Q: What is the target?

A: It is a DUF1858 domain-containing protein from a Nitrospirota bacterium, possibly just one domain of it. All structures and binding outcomes here are computed, not measured.

Q: Here is the target sequence: MLYNMPVPDGINADTKVSTLFREYPETIDYLLSLGLCECKDTIVMALKEVAKEKGMDLDKLLREVKSRVR

And here is the starting antibody Fv: VH: DVQLQQSGAELVRPGASVKLSCKASGYNFTVDPMHWVKQTPVHGLEWIGAIYPGSGRTAYSQKFKGKATKTADKSSSTAYMELRSLTSEDSAVYYCTILNLRIGGLDYWGQGTLVTVSS VL: DIVMTQSPKSMSMSVGERVTLSCKASENDVWGPSWYQQKPEQSPKLLIYGDSNRYTGVPDRFTGSGSATDFTLTLSSVQAEDLADYYCGQEGVLRATFGAGTKLELK

Here is the predicted structure of the unmutated complex.
């Protein structure tokens, strides 16, 4: 019998970069391409903070990140 | 079955350069970062740098900036590290190794390449 | 840069004794620390990742533990085959550092 696994809790504006690196490694190359460093100051940032710092539309950032998971 | 096959031992003169290779097989070369590690009896394991072959993105230990250059060839699944301006302090065993992004550990290691810099 | 301070530098033990190696990190990273075993003339092998998780094939006499920045590797009963150098490590995606290593010798 096949089962449908539930999708993990959603990626949202409050999701931390460290969570993405750990739980969704397929997002790492995209996140690094934004100019994020793997450093303490960056990995504690939430996606809403990344969008603000990089001057990005938050909804676009969320869409790009989510597309690499699914 | 994952394998990292490194190039053979090098005997080189001071001031020369050497280019080491690490060929990956049984593994998707673009998925996980490859790291390079130097080993000497005095210092043990020292991290040199890493490359993410999918994007070509690199990082280097501050000690090895200007000494080491890393590249990757996706079509041959081969990573390279060039060491320049060699001195006796560069004599070491050099490893390539893969960081498994799912667990955060270096779980596959090459067999090591001995570099001997002799006057 | 993360600094990994590892102790002791060397240790001599009899078969069956309990061994504890220590490692202190200057800061945490994305993953918990790892432990590596290197036998003479071999490449390092991953033993423990993320503080306390045994890698595939690692005997359960190896236990990783710790909190915050203080970490230990414990062998509950040392075997002759455990003669090796042991290194702790802290890894990021494009960053790594290692402790200076501990040589384990059997009497």
């Amino acid at each position: 019998m096949l089962y449908n696994m539930p999708v993990p809790d959603g990626i949202n504006a409050d999701t931390k970069v460290s969570t993405l690196f750990r739980e969704y490694p397929e997002t790492i190359d995209y996140l690094l391409s934004l100019g994020l460093c793997e450093c303490k100051d960056t990995i504690v940032m939430a996606l809403k903070e990344v969008a603000k710092e990089k001057g990005m539309d938050l909804d676009k950032l969320l869409r790009e990140v989510k597309s690499r998971v699914r | 079955d994952v394998q990292l096959q490194q190039s053979g031992a090098e005997l080189v003169r001071p001031g020369a350069s050497v280019k080491l290779s690490c060929k990956a097989s049984g593994y998707n070369f673009t998925v996980d970062p490859m790291h390079w590690v130097k080993q000497t009896p005095v210092h043990g394991l020292e991290w040199i740098g890493a490359i993410y072959p999918g994007s070509g993105r690199t990082a280097y230990s501050q000690k090895f900036k200007g000494k080491a250059t890393k590249t990757a060839d996706k079509s041959s699944s081969t990573a390279y590290m060039e060491l320049r301006s060699l001195t006796s302090e560069d004599s070491a065993v050099y490893y390539c190794t893969i960081l498994n992004l799912r667990i955060g550990g270096l779980d596959y290691w090459g067999q090591g390449t001995l570099v001997t810099v002799s006057s | 840069d993360i600094v990994m301070t590892q102790s002791p530098k060397s240790m001599s033990m009899s078969v069956g004794e309990r061994v504890t190696l220590s490692c202190k990190a200057s800061e945490n990273d994305v993953w918990g620390p790892s432990w590596y075993q290197q036998k003479p003339e071999q490449s390092p092998k991953l033993l423990i990742y993320g503080d306390s998780n045994r890698y595939t094939g690692v005997p359960d006499r190896f236990t990783g533990s710790g909190s915050a920045t203080d970490f230990t590797l414990t062998l509950s009963s040392v075997q002759a085959e455990d003669l090796a150098d042991y290194y702790c490590g802290q890894e990021g995606v494009l960053r790594a550092t290692f402790g200076a290593g501990t040589k384990l010798e059997l009497k």

Where is the site?

A: It spans Ser18, Phe21, Arg22, Pro25, Ile28, Asp29, Leu32 and Ser33 in helices, plus Glu38 and Ile43 in loops. Binder residues carry VH or VL and are numbered sequentially along each chain; unlabelled residues are the target's. Each round is compared with the incumbent, the best design so far.

Q: Does the first substitution, VH L99F, loosen the hold on the target?

A: No, the predicted hold becomes firmer, and this variant becomes the incumbent. Neither side chain at this CDR-H3 position steadily touches the target, so the effect is probably indirect. VL Val30 gains packing and a backbone hydrogen bond with Glu38, and VL Trp31 reaches Ile28. VH Leu101 leaves Ile28, and VL Arg95 loses its bond to the Glu38 backbone.

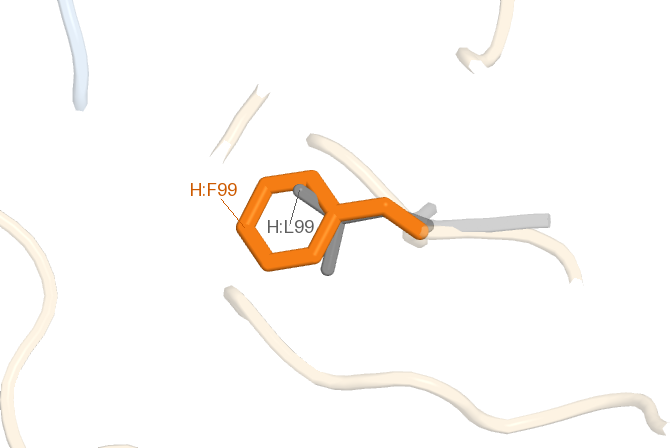
VH L99F, with no target residue near enough to draw; close-ups show old side chains in gray, new ones in orange and target residues in blue. The close-ups each come from a single predicted structure, whose polar contacts are dashed; the text counts only contacts that most of the models share.

Q: Is VL V30I with VL W31Y an improvement?

A: Yes, a predicted improvement, and both carry forward. In CDR-L1, VL Ile30 keeps packing against Ser18, Phe21, Glu38 and Ile43 and adds Arg22, though the backbone bond to Glu38 goes. VL Tyr31 retains Phe21 and Arg22 but gives up the tryptophan's contacts with Ile28 and Glu38. Neither substitution can be credited alone.

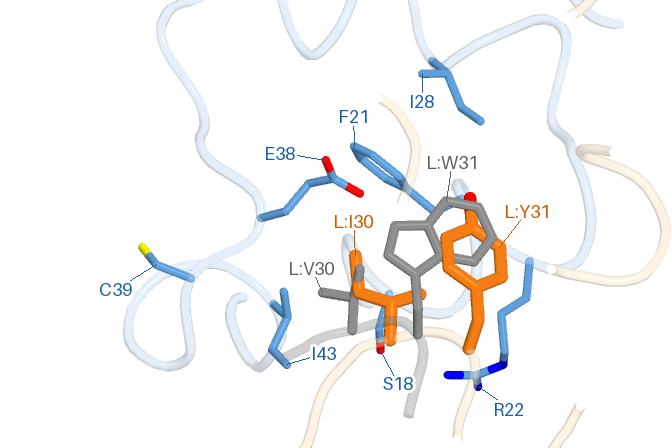
VL V30I and W31Y near Phe21, Arg22, Glu38 and Ile43.

Q: Does VL G92K bring stronger binding?

A: No, predicted binding weakens sharply. The CDR-L3 glycine only grazes Glu38, whereas lysine packs against it, with no salt bridge. Neighbouring binder residues lose contacts with Ser18, Phe21 and Arg22, suggesting that the added bulk displaces them.

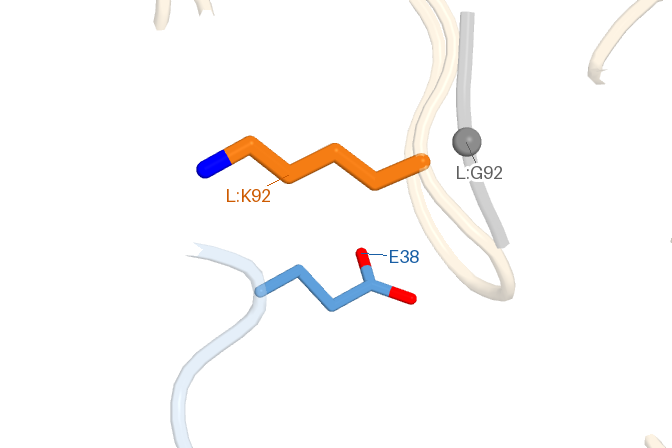
VL G92K beside Glu38.

Q: Would VL I30V with VL V93I be worth keeping?

A: No, predicted binding declines steeply, and no reliable pose emerges. In the incumbent, both positions pack against Phe21 and Glu38. Shrinking one while enlarging the other may spoil a shared fit.

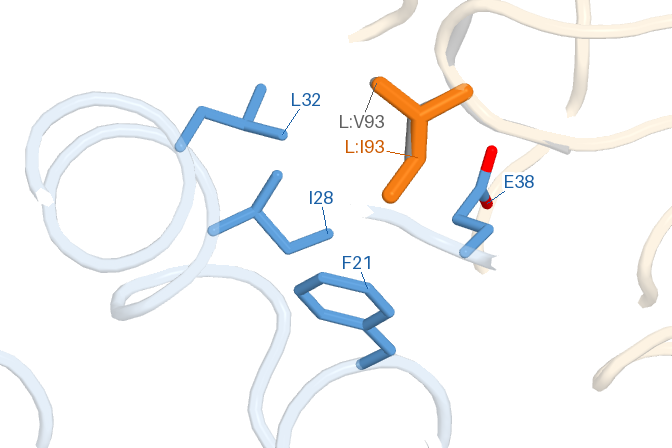
VL V93I with Phe21, Ile28, Leu32 and Glu38.

Q: Does VL V93I alone reduce the hold?

A: Yes, the predicted hold is reduced, though less than with the pair. Isoleucine keeps valine's packing on Phe21, Ile28 and Glu38 and its backbone bond to Glu38. However, VL Ile30 shifts from Ser18 and Phe21 toward Cys39 and Lys40. One extra carbon seems enough to crowd it.

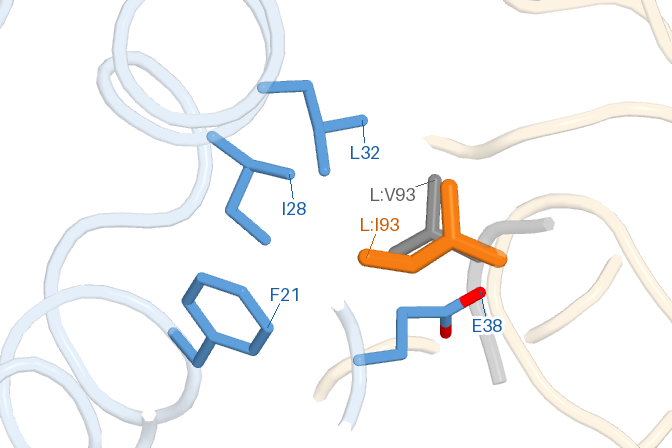
VL V93I among Phe21, Ile28, Leu32 and Glu38.

Q: Does VL I30F improve on the incumbent?

A: Yes, it is a predicted improvement and becomes the incumbent. Phenylalanine touches the same residues as isoleucine and adds a backbone hydrogen bond to Arg22. Its broad ring plausibly covers the greasy surface of Phe21 and Ile43 better. The gain comes despite VL Leu94 and VL Arg95 losing hydrogen bonds to Glu38.

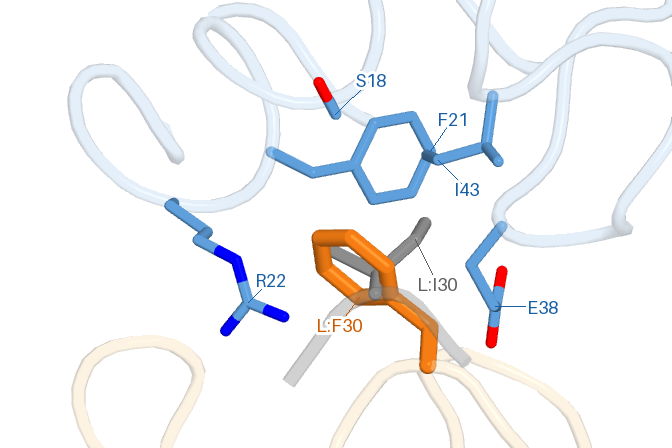
VL I30F with Ser18, Phe21, Arg22, Glu38 and Ile43.

Q: Do VL F30H and VL Y31H together strengthen binding?

A: No, predicted binding is far weaker, with no dependable pose. Histidine is smaller and more polar than phenylalanine, so it may suit the patch under VL Phe30 poorly. VL Tyr31 makes only glancing contacts in the incumbent, but its replacement could matter too.

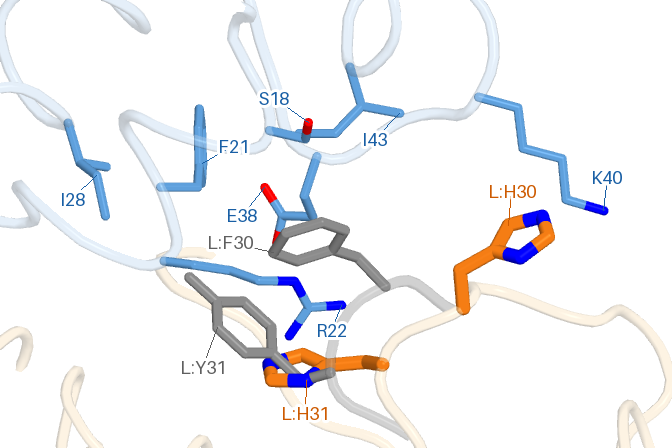
VL F30H and Y31H laid onto the incumbent's pose near Phe21, Arg22, Glu38 and Ile43.

Q: Is VL Y31R worth adopting?

A: No, predicted binding falls a long way. Where tyrosine brushes Phe21, Ile28 and Glu38, arginine forms a salt bridge with Glu38 and a hydrogen bond to the Phe21 backbone. These contacts look favorable and do not explain the loss. Holding a charge beside nonpolar residues may cost more than the bonds repay.

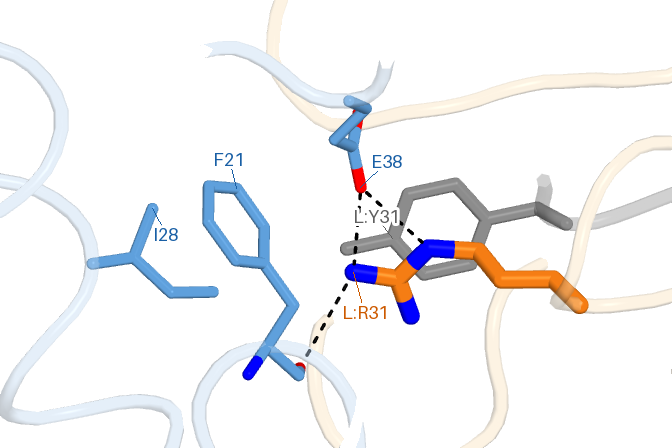
VL Y31R with Phe21, Ile28 and Glu38.

Q: Does VH Y52F with VL G92K weaken the hold?

A: Yes, the predicted hold is reduced. In CDR-H2, VH Phe52 keeps the tyrosine's packing on Ile28 and Asp29 but loses Leu32. VL Lys92 again rests against Glu38, and its earlier showing alone makes it the likelier cause.

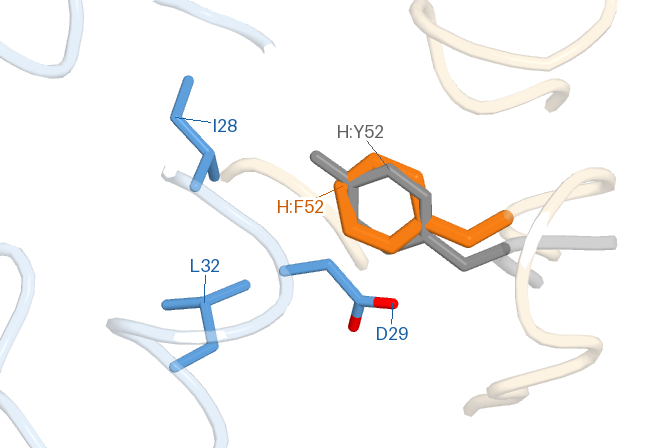
VH Y52F with Ile28, Asp29 and Leu32.

Q: Is VH V31S with VH Y52F an improvement?

A: Yes, a predicted improvement, and both join the incumbent. VH position 31, in CDR-H1, makes no steady contact before or after. VH Phe52 packs against Asp29 and Leu32 while releasing Ile28. VH Ser55 gains a backbone hydrogen bond to Asp29, and VH Arg57 loses its bond to that residue's backbone. The tyrosine hydroxyl appears dispensable, but the credit cannot be divided.

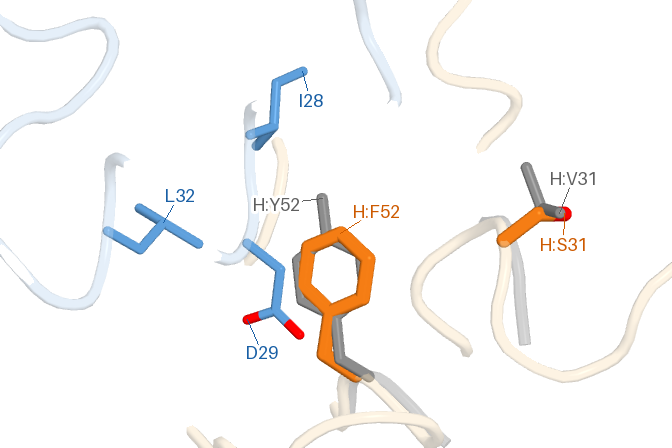
VH Y52F and V31S, with Ile28, Asp29 and Leu32.

Q: Does VH L101Y with VL R95E give stronger binding?

A: No, predicted binding weakens greatly. VH Tyr101 covers Pro25 and Ile28 as leucine does, while VL Glu95 puts a negative charge close to Glu38, which arginine only skims. Repulsion is a plausible cause, though the bulkier tyrosine may contribute. VL Phe30 also loses Phe21.

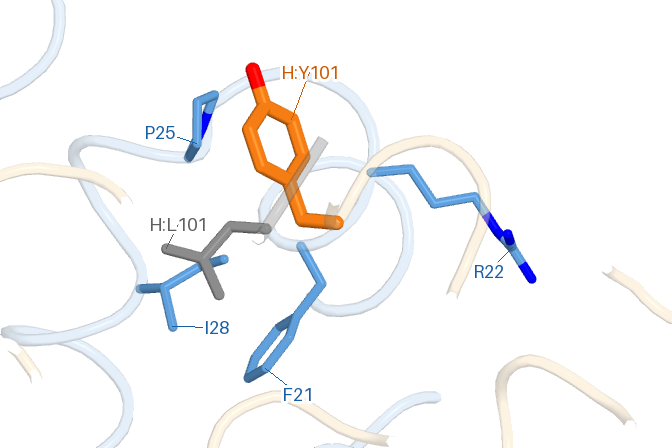
VH L101Y with Phe21, Arg22, Pro25 and Ile28.

Q: Would VH R57F be worth keeping?

A: No, predicted binding declines sharply. Phenylalanine preserves the packing on Leu32 and Ser33 but cannot replace arginine's salt bridge with Asp29. That charge pair therefore looks important.

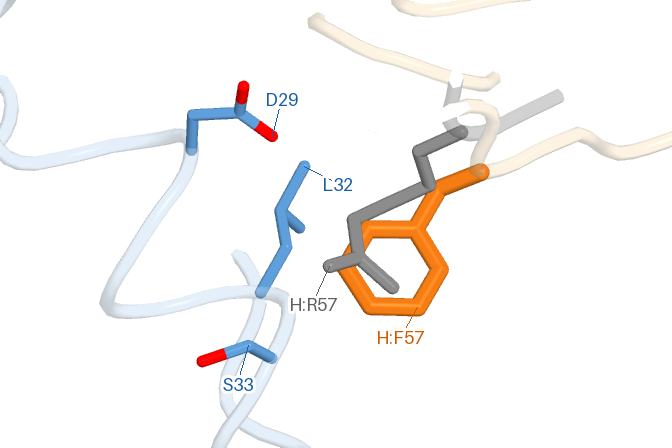
VH R57F with Asp29, Leu32 and Ser33.

Q: Does VH L101I with VL F30K loosen the hold?

A: Yes, the predicted hold is much reduced, and the pose is uncertain. Lysine puts a charge where VL Phe30 lies against Phe21 and Ile43, near the positive Arg22. Isoleucine changes the branching of the side chain covering Pro25 and Ile28. Either could contribute.

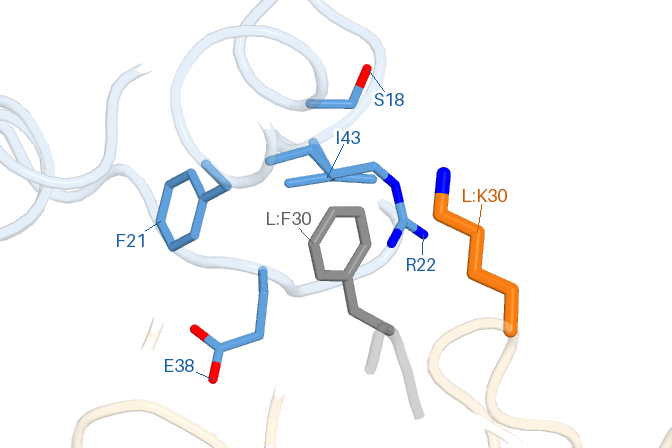
VL F30K laid onto the incumbent's pose near Phe21, Arg22, Glu38 and Ile43.

Q: Does VH F52P improve on the incumbent?

A: No, it is a large predicted step backward, without a trustworthy pose. Proline removes the ring that lies against Asp29 and Leu32. It also constrains the backbone, which could distort the loop carrying VH Ser55 and VH Arg57.

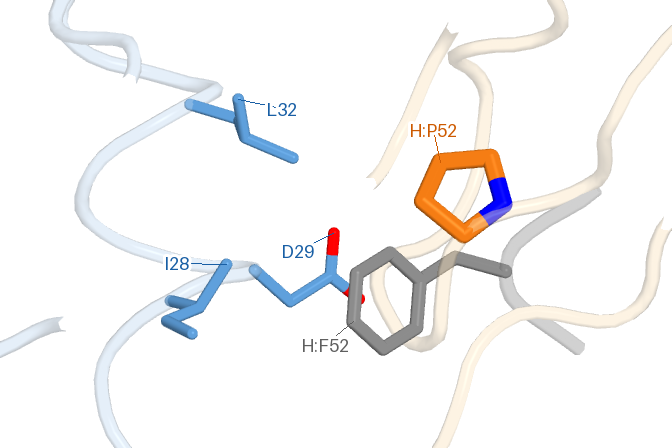
VH F52P laid onto the incumbent's pose with Ile28, Asp29 and Leu32.

Q: Does VL Y31F bring stronger binding?

A: No, predicted binding is much weaker. Without its hydroxyl, the ring packs against Phe21 instead of Glu38. VL Phe30 loses its Glu38 contact and its backbone bond to Arg22, and VL Asp29 comes close to the like-charged Glu38. The hydroxyl may help position CDR-L1.

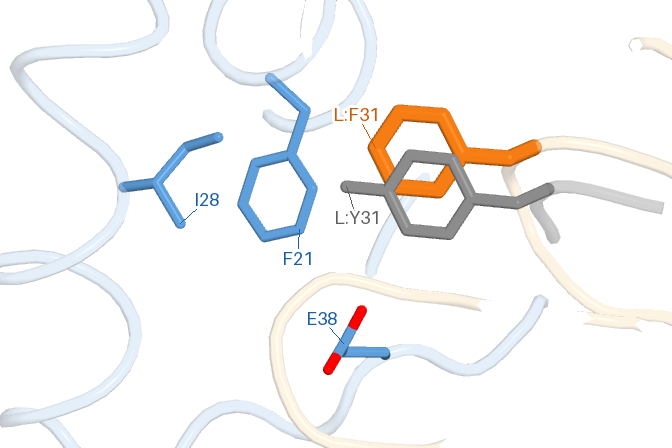
VL Y31F with Phe21, Ile28 and Glu38.

Q: Is VL F30I worth adopting?

A: No, predicted binding declines. Isoleucine keeps Ser18, Phe21, Arg22 and Ile43 but loses the Glu38 packing and the backbone bond to Arg22. VL Leu94 and VL Arg95 regain hydrogen bonds to Glu38, yet the ring is again preferred.

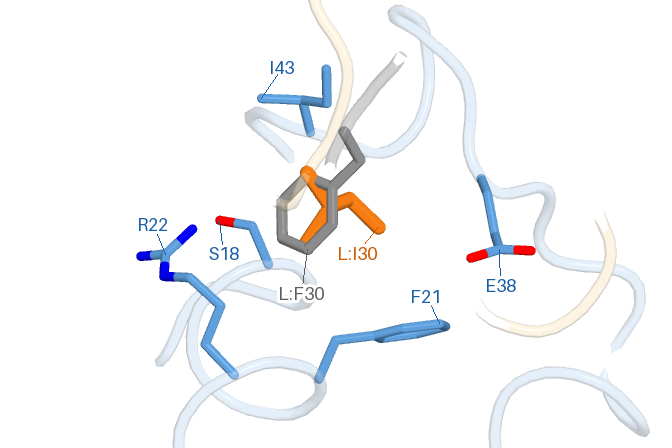
VL F30I with Ser18, Phe21, Arg22, Glu38 and Ile43.

Q: Does VH G54K with VL F30K reduce the hold?

A: Yes, the predicted hold drops sharply, and the binder sits differently. VL Lys30 abandons the phenylalanine's patch and merely grazes Asp41. VH Lys54 packs against Pro25 and bonds to the Arg22 backbone, whereas glycine only brushes Asp29. These new contacts belong to a different pose, and neither substitution is isolated.

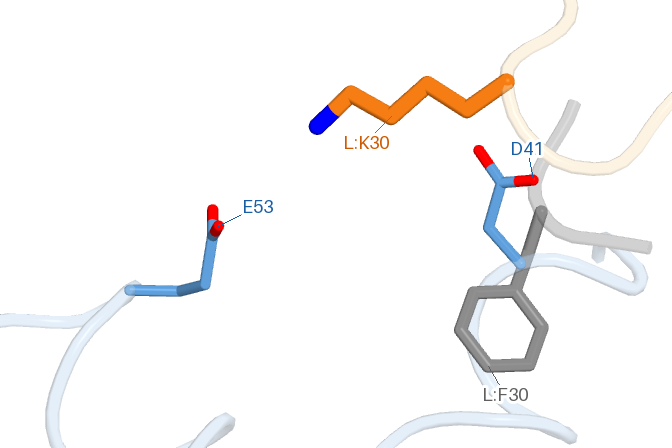
VL F30K, with the incumbent laid onto the new pose, near Asp41 and Glu53.

Q: Is VL V93F an improvement?

A: No, it is a large predicted step backward. Phenylalanine keeps valine's contacts and adds Leu32, but VL Phe30 and VL Tyr31 both lose Glu38, and VH Ser55 loses its backbone bond to Asp29. As with isoleucine here, extra bulk seems to unseat other residues.

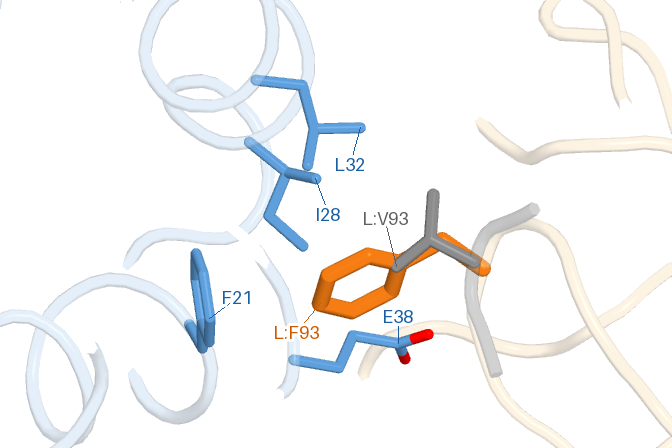
VL V93F with Phe21, Ile28, Leu32 and Glu38.

Q: Which design is best overall?

A: The incumbent from round ten, carrying VH V31S, Y52F and L99F with VL V30F and W31Y. It is predicted to bind far better than the start, with a confidently modelled interface.

Its sequence is: VH: DVQLQQSGAELVRPGASVKLSCKASGYNFTSDPMHWVKQTPVHGLEWIGAIFPGSGRTAYSQKFKGKATKTADKSSSTAYMELRSLTSEDSAVYYCTIFNLRIGGLDYWGQGTLVTVSS VL: DIVMTQSPKSMSMSVGERVTLSCKASENDFYGPSWYQQKPEQSPKLLIYGDSNRYTGVPDRFTGSGSATDFTLTLSSVQAEDLADYYCGQEGVLRATFGAGTKLELK

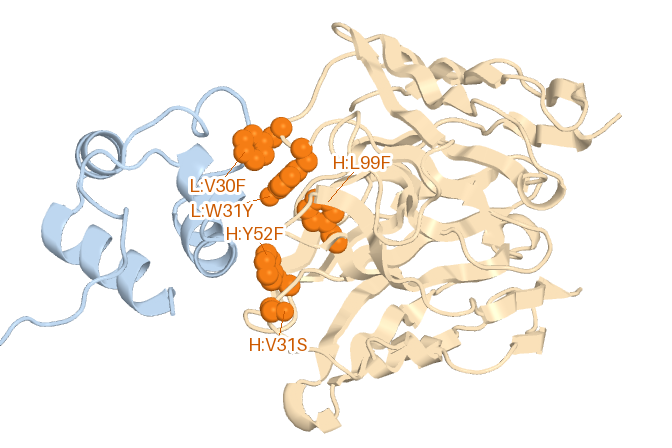
The final complex, with the target pale blue, the binder pale orange and side chains that differ from the start as orange spheres.

Q: What does this target want from a binder?

A: On VL, the predictions favor a large nonpolar ring at position 30, against Phe21, Arg22 and Ile43, with tyrosine at 31 beside Glu38. They favor compact valine at 93, packing on Phe21 and Ile28 and bonding to Glu38 through its backbone, and glycine at 92.

On VH, they favor a ring at 52 over Asp29 and Leu32, with serine at 55 hydrogen bonding to Asp29 and arginine at 57 forming the salt bridge. Leucine at 101 covers Pro25 and Ile28, although its replacements appear only in pairs. Phenylalanine at 99 seems to help indirectly.

The predictions argue against extra bulk at VL 92 or 93, arginine or phenylalanine at VL 31, proline at VH 52 and losing the charge at VH 57. Polar or charged residues at VL 30 and an acid near Glu38 also look unfavorable, on evidence from paired substitutions. An added contact is a poor guide here, since predicted binding often falls when a new side chain gains one and its neighbours lose theirs.